The target was the conjugal transfer protein from Anaerolineae bacterium.

Target sequence, possibly a single domain: MYSTKCSSCSQPITLKTEEIREAVAEAEAQNFTHYQMPCPKCRRPVKIPVKLLKLKLPRQTSEPASEPGSESK

Starting antibody Fv, numbered sequentially along its heavy (H:) and light (L:) chains: VH: QVQLQQSGAELAKPGASVNLSCKASGYTSSTGPFHWVKQRPGQGLEWIGYINPLLGYISYNQQFKDKATLTADKSSSTAYMQLSRLTYEDSSVYYCARGSYINEDDYIDMSVWGTGTTVTVSS VL: DVLMTQIPLSLPVSLGDQASISCRSSQNLVDSDGNNYIEWYLQKPGQSPKLLIYKASNRFSGVPDRFSGSGSGTDFTLKISRVEAEDLGVYYCFQDSRDPLTFGSGTKLEIK

Backbone model:
């Protein structure tokens, strides 16, 4: 879950995990570093760094593949 | 690219209700609003309202608040408008519209329009 | 509600003329971020409206550079430097600053 506020009208905005995945996919498909959406209330831009959205996603692997030995050091 | 496909023409009697739909395709993760706009034959454009599927936020032009009911289904990227208690003055083309991105900093609302749905109210 | 007054309501021109359409709002439309959220649309006969200008002065993608928008606060102008046959139709200004969102009454651009 990712939470922010609209800088123009202070409307609280919360994205659920599936919405975060969709936002990251949309931004990356266009090579953007930020996801932009219109505020649900005032329609002004809400800009969110893709890096911050990614921190809220579950890991892709369920194994303890944080396998520190297998990652390039 | 985003496209908006609107439901087919409606013929209805006074006092009835009709349901219009607007499906976005090519749309991926943005939960931007669906706007609805009325145009009577030979007349200008009137903004009805919008619904944002994120948070379920709805804003109505007050003159349509008792005429139009907006709903949306985020999973199918479809917005709906029900027009109730139809009168001859409701005979119009009804457009839906949404925004599009032109770069990571610019979401341009109402930049994509459907082709409109004609509603004819006739005895 | 913000009233958007368009002048003129009808604008007969010859091809190649410059055209100028005025839109005045009943309230100052400068948003808290300093932008004027004014759009201009062209609706050709039998078609949906198409966006020409956003934020008062920015041309939308694919719009010819003969279209220009200007203005701030309450007074906004759309100019067409050399009218072509494809430019004929009804032009609407639109404000996206105050609820309810409102269109101007329209300006019909037509050949003399």
């Amino acid at each position: 879950m990712y939470s922010t506020k609209c800088s123009s009208c202070s409307q609280p905005i919360t994205l659920k995990t599936e919405e975060i995945r969709e936002a990251v996919a949309e931004a990356e498909a266009q090579n953007f570093t930020h996801y932009q959406m219109p505020c649900p209330k005032c329609r002004r831009p809400v800009k969110i760094p893709v890096k911050l959205l990614k921190l809220k996603l579950p890991r892709q692997t369920s194994e303890p593949a944080s396998e520190p030995g297998s990652e390039s050091k | 690219q985003v496209q908006l496909q609107q439901s087919g023409a409606e013929l209805a009697k006074p006092g009835a209700s009709v349901n219009l739909s607007c499906k976005a395709s090519g749309y991926t993760s943005s939960t931007g609003p669906f706007h609805w706009v009325k145009q009577r034959p030979g007349q200008g454009l009137e903004w009805i309202g919008y619904i944002n599927p994120l948070l379920g936020y709805i804003s109505y032009n007050q003159q349509f608040k008792d005429k139009a009911t907006l709903t949306a289904d985020k999973s199918s990227s479809t917005a709906y408008m029900q027009l109730s208690r139809l009168t001859y003055e409701d005979s119009s083309v009804y457009y839906c519209a949404r925004g599009s991105y032109i770069n990571e900093d610019d979401y341009i609302d109402m930049s994509v329009w459907g082709t409109g749905t004609t509603v004819t109210v006739s005895s | 509600d913000v009233l958007m007054t368009q002048i003129p309501l009808s604008l007969p021109v010859s091809l190649g003329d410059q055209a100028s359409i005025s839109c005045r709002s009943s309230q100052n439309l400068v948003d808290s971020d300093g932008n004027n959220y004014i759009e201009w649309y062209l609706q050709k006969p039998g078609q949906s409206p198409k966006l020409l200008i956003y934020k008062a002065s920015n041309r939308f993608s694919g719009v010819p550079d003969r279209f220009s928008g200007s203005g701030s606060g309450t007074d906004f102008t759309l100019k067409i430097s050399r009218v072509e046959a494809e430019d004929l139709g009804v032009y609407y200004c639109f404000q996206d600053s105050r609820d309810p969102l409102t269109f101007g009454s329209g300006t019909k651009l037509e050949i003399k």

All the structures and binding effects described here were computed, and none was measured.

The first design combined H:Asp109Glu with L:Tyr37Leu, and predicted binding was essentially unchanged. In CDR-H3, the longer glutamate formed a salt bridge with target Arg43, which the aspartate had only grazed, while the leucine in CDR-L1 gave up the tyrosine's packing on target Arg44. Gain and loss may have cancelled. The starting antibody remained the parent.

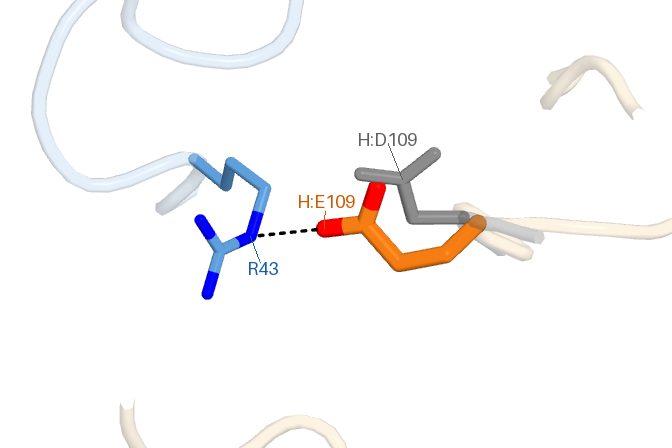
H:Asp109Glu beside target Arg43, with the old side chain in gray, the new one in orange and target residues in blue. Only one of the repeated predictions is pictured each time, with dashes for its possible hydrogen bonds; the description keeps to bonds found in a majority of the models.

H:Tyr107Phe with L:Leu101Gly was predicted to weaken binding. The CDR-H3 tyrosine had packed on target Gln36 and Pro38, and the CDR-L3 leucine on target Arg43. With both the hydroxyl and the leucine side chain gone, the complex could not be modelled reliably, and either loss could have been responsible.

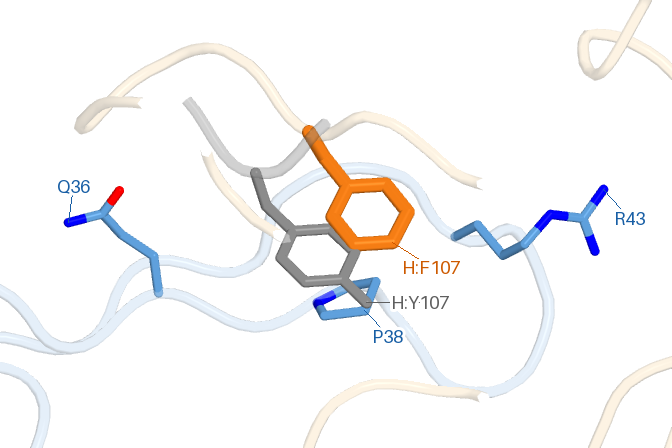
H:Tyr107Phe with target Gln36, Pro38 and Arg43.

On its own, H:Tyr107Leu reduced predicted binding. The antibody's placement became uncertain, suggesting that a branched aliphatic side chain was a poor substitute for tyrosine against the target strand carrying Gln36 and Pro38.

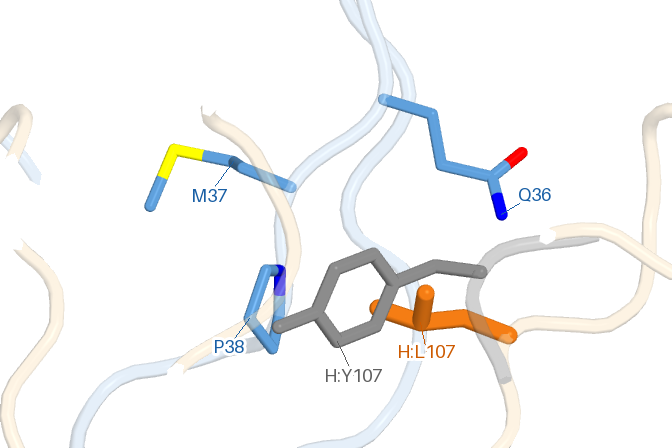
H:Tyr107Leu with target Gln36, Met37 and Pro38.

Pairing H:Ser29His with L:Leu101Glu was predicted to be harmful. The backbone of the CDR-H1 serine had hydrogen-bonded to Glu26 on the target's helix. A glutamate might have seemed a natural partner for target Arg43, but L:Asp96 and L:Asp99 already paired with it, so more acid may have been unwelcome. No dependable pose emerged to test that idea.

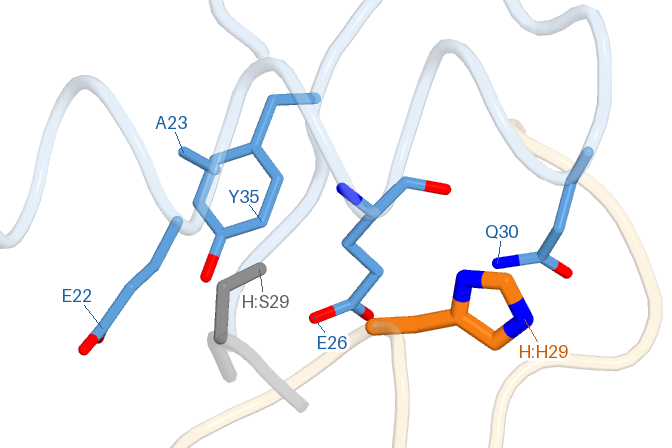
H:Ser29His, laid onto the parent's pose, near target Glu22, Glu26 and Tyr35.

With H:Tyr107Met, the modelled interaction got weaker and its geometry was unclear. Flexible methionine, like leucine, apparently could not replace the flat ring and hydroxyl of the tyrosine lying against target Gln36 and Pro38.

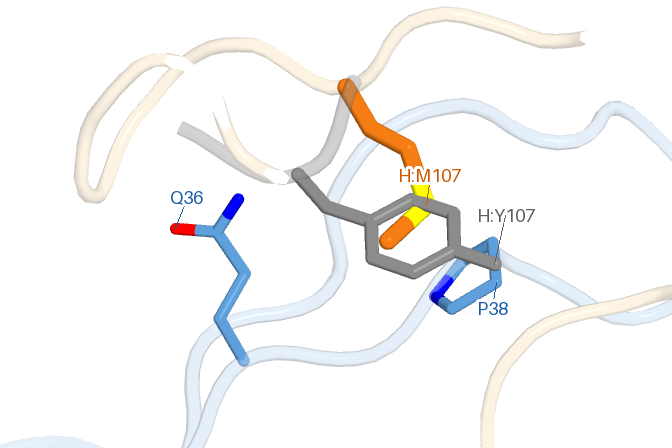
H:Tyr107Met with target Gln36 and Pro38.

H:Ser29Pro together with H:His35Lys was predicted to be harmless, though it offered no gain and was not kept. Proline, which has no backbone NH, only brushed target Glu26, so the serine's hydrogen bond seemed dispensable. Histidine and lysine were equally marginal to target Arg43.

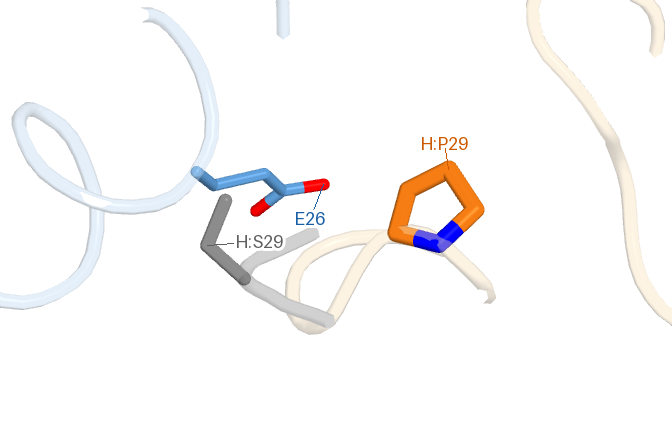
H:Ser29Pro near target Glu26, with the parent laid onto the new pose.

Predicted binding was reduced by H:Ser29Phe with H:Tyr57Ser. The CDR-H2 tyrosine had covered Pro40 and Lys41 in a target loop, and serine was probably too small to do the same. However, the model gave no trustworthy arrangement, and the two mutations could not be separated.

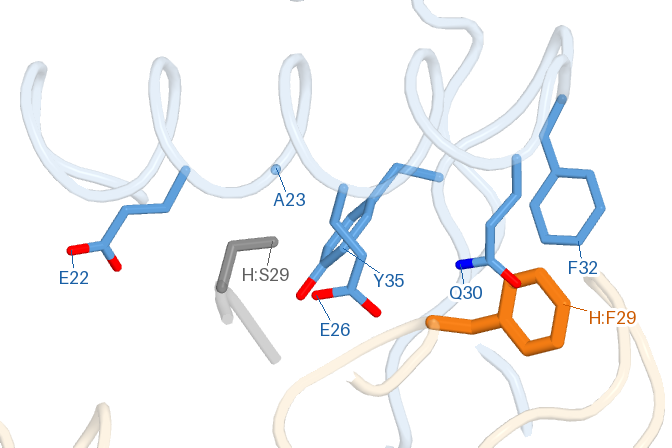
H:Ser29Phe, laid onto the parent's pose, near target Glu22, Glu26 and Tyr35.

H:Tyr101Lys with H:Asn103Ser was predicted to strengthen binding greatly. In CDR-H3, the lysine kept the tyrosine's hydrogen bond to the backbone of target Gln36 and added a salt bridge to target Glu26, a good match for that acidic helix. Nearby, H:Thr28 gained packing on Glu26. H:Ser103, like the asparagine, scarcely reached target Phe32, making the lysine the likelier contributor, although it was not tested alone. This design became the parent.

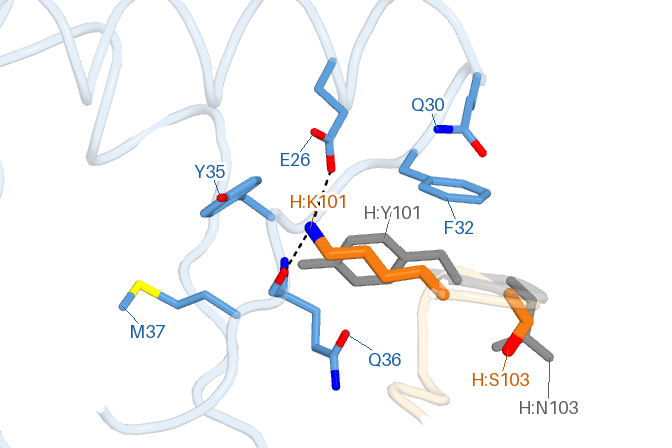
H:Tyr101Lys and H:Asn103Ser with target Glu26, Phe32 and Gln36.

The modelled interaction became much weaker with L:Tyr37Asn. The tyrosine had packed on target Arg44, and the variant had no well-defined binding mode. Leucine had been tolerated here, albeit alongside H:Asp109Glu in another parent, so the position may have needed nonpolar bulk more than a ring as such.

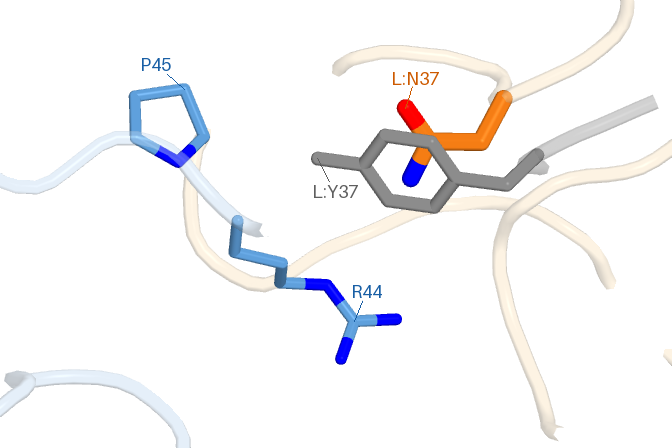
L:Tyr37Asn with target Arg44 and Pro45.

H:Tyr57Arg was predicted to be very harmful. It put a positive charge where the tyrosine had packed on target Pro40 and Lys41. Repulsion from that lysine and poorer nonpolar contact were plausible causes, but the pose was too uncertain to show either.

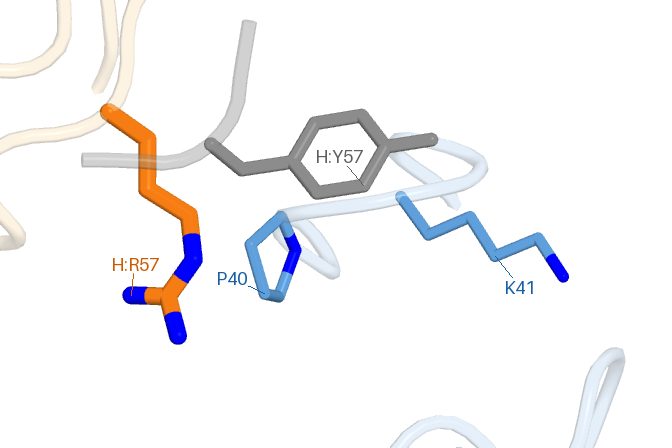
H:Tyr57Arg with target Pro40 and Lys41.

H:Tyr57Leu plus H:Asp105Ser sharply reduced predicted binding. Leucine still packed on target Pro40 and Lys41. In CDR-H3, however, the serine traded the aspartate's salt bridge to target Lys47 for a backbone hydrogen bond to target Gln36, and H:Glu104 lost its bond to the backbone of target Thr33. The missing charge pair was the more obvious suspect, though leucine could not be cleared.

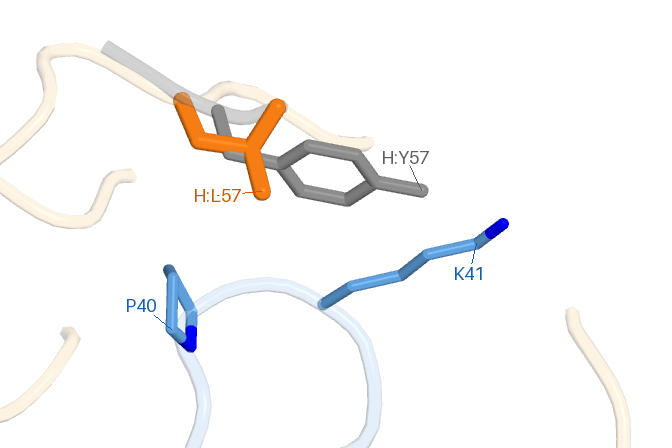
H:Tyr57Leu with target Pro40 and Lys41.

Predicted binding was improved by H:Pro33Asn. This CDR-H1 residue kept its packing on target Pro38 but no longer lay against target Arg43. CDR-H3 also changed partners: H:Lys101 packed on target Gln36, and H:Ser103 and H:Glu104 made backbone hydrogen bonds to it, while H:Glu104 left target His34 and H:Asp109 lost a salt bridge to Arg43. The benefit may thus have been indirect, with removal of the proline letting the loops settle around Gln36. The mutation was carried forward.

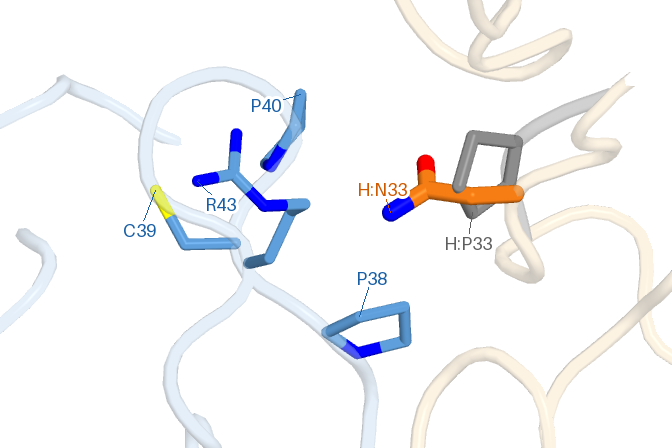
H:Pro33Asn with target Pro38, Pro40 and Arg43.

H:Ser29Phe, this time alone, was predicted to be helpful. The serine's hydrogen bonds to target Glu26 and Tyr35 disappeared, and the phenylalanine hardly touched target Glu22. Its neighbours gained instead: H:Thr28 packed on Glu22 and made a backbone hydrogen bond to Glu26, and H:Ser30 bonded to target Glu19. The ring probably repositioned CDR-H1 along the helix, and the earlier loss with this mutation may have reflected H:Tyr57Ser or the different parent. This design took over as parent.

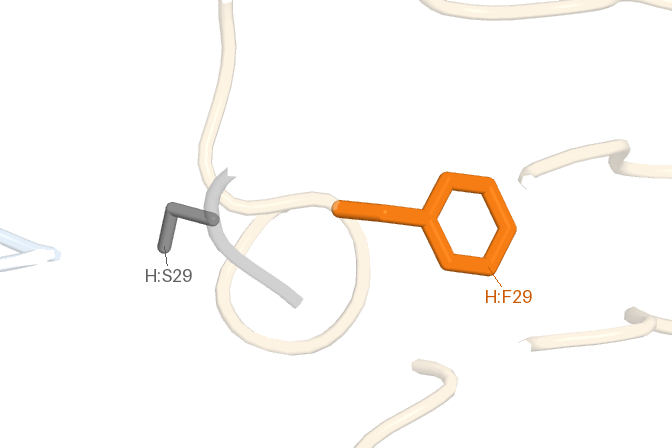
H:Ser29Phe, with the parent laid onto the new pose and no target residue close enough to be drawn.

Combining H:Asn52Met with H:Tyr57Ile was predicted to weaken binding substantially. In CDR-H2, methionine added target Met37 to the asparagine's contact with target Pro40, while isoleucine kept Pro40 but lost target Lys41. Meanwhile H:Thr28 lost its hold on target Glu22 and Glu26. Despite new hydrogen bonds from CDR-H3 to target Gln36, the longer side chain at H:52 may have eased the antibody off the helix.

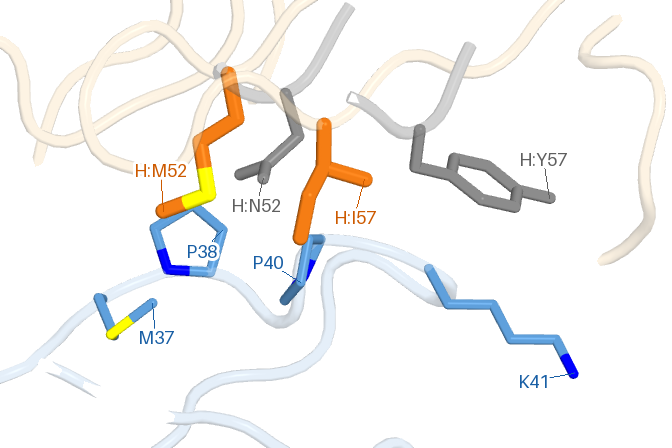
H:Asn52Met and H:Tyr57Ile with target Met37, Pro40 and Lys41.

With H:Gly32Pro and H:Tyr57Ile, the modelled interaction got stronger. Isoleucine again packed only on target Pro40, and the proline, like the glycine, barely reached target Pro38. The contacts did not explain the gain, though proline may have stiffened CDR-H1 in a useful shape. Isoleucine was evidently acceptable in this setting, which cast more suspicion on H:Asn52Met in the preceding design. Both mutations entered the parent.

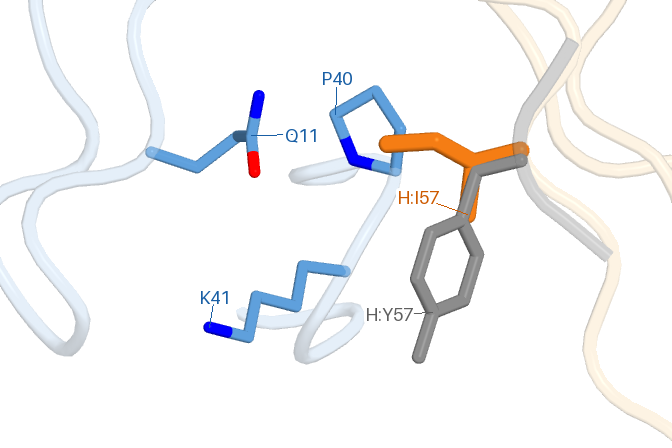
H:Tyr57Ile with target Gln11, Pro40 and Lys41.

H:Asn52Lys with H:Ile57Leu greatly reduced predicted binding. Both original residues had packed on target Pro40, and the variant could not be placed with any certainty. A long, positive side chain may have fitted badly near target Lys41 and Arg43, but leucine at H:57 had also featured in an earlier loss, so the cause stayed open.

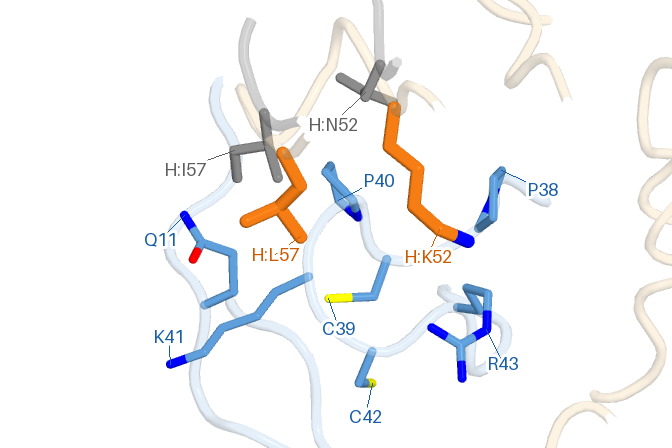
H:Ile57Leu and H:Asn52Lys, laid onto the parent's pose, near target Pro40, Lys41 and Arg43.

The best design overall carried H:Ser29Phe, H:Gly32Pro, H:Pro33Asn, H:Tyr57Ile, H:Tyr101Lys and H:Asn103Ser, with the light chain unchanged. Its interface was modelled with confidence, and its predicted binding was far stronger than that of the starting antibody.

Its sequence was: VH: QVQLQQSGAELAKPGASVNLSCKASGYTFSTPNFHWVKQRPGQGLEWIGYINPLLGIISYNQQFKDKATLTADKSSSTAYMQLSRLTYEDSSVYYCARGSKISEDDYIDMSVWGTGTTVTVSS VL: DVLMTQIPLSLPVSLGDQASISCRSSQNLVDSDGNNYIEWYLQKPGQSPKLLIYKASNRFSGVPDRFSGSGSGTDFTLKISRVEAEDLGVYYCFQDSRDPLTFGSGTKLEIK

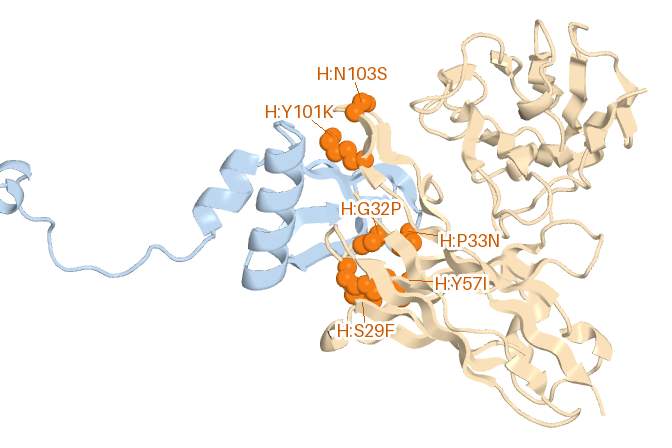
The whole final complex, with the target in pale blue, the antibody in pale orange and the side chains that differ from the start as orange spheres.

Taken together, the predictions favored a binder that matched each part of this target separately. The basic strand residues called for acids, with L:Asp31, L:Asp96 and L:Asp99 around target Arg43 and Arg44, and H:Asp105 at target Lys47. Nonpolar packing from L:Tyr37 and L:Leu101 supported the arginine contacts. The acidic helix suited hydrogen-bond donors and positive charge, with H:Thr28 at target Glu26 and framework H:Lys74 at target Glu19. Lysine was favored at H:101, although it ended up packing on target Phe32 and Gln36 without its earlier salt bridge.

Along the target's Gln36 to Pro38 stretch, the models preferred tyrosine at H:107, with H:Glu104 hydrogen-bonding to target Thr33 and Gln36. Around target Pro40 they favored H:Tyr50, a compact asparagine at H:52, and tyrosine or, alongside H:Pro32, isoleucine at H:57. In CDR-H1, H:Phe29 and H:Asn33 seemed to help through loop shape more than direct contact.

The clearest things to avoid were aliphatic replacements for H:Tyr107, arginine at H:57 and asparagine at L:37. On evidence from paired mutations only, the predictions also disfavored long side chains at H:52, serine or leucine at H:57, removal of the acid at H:105, and glycine or glutamate at L:101.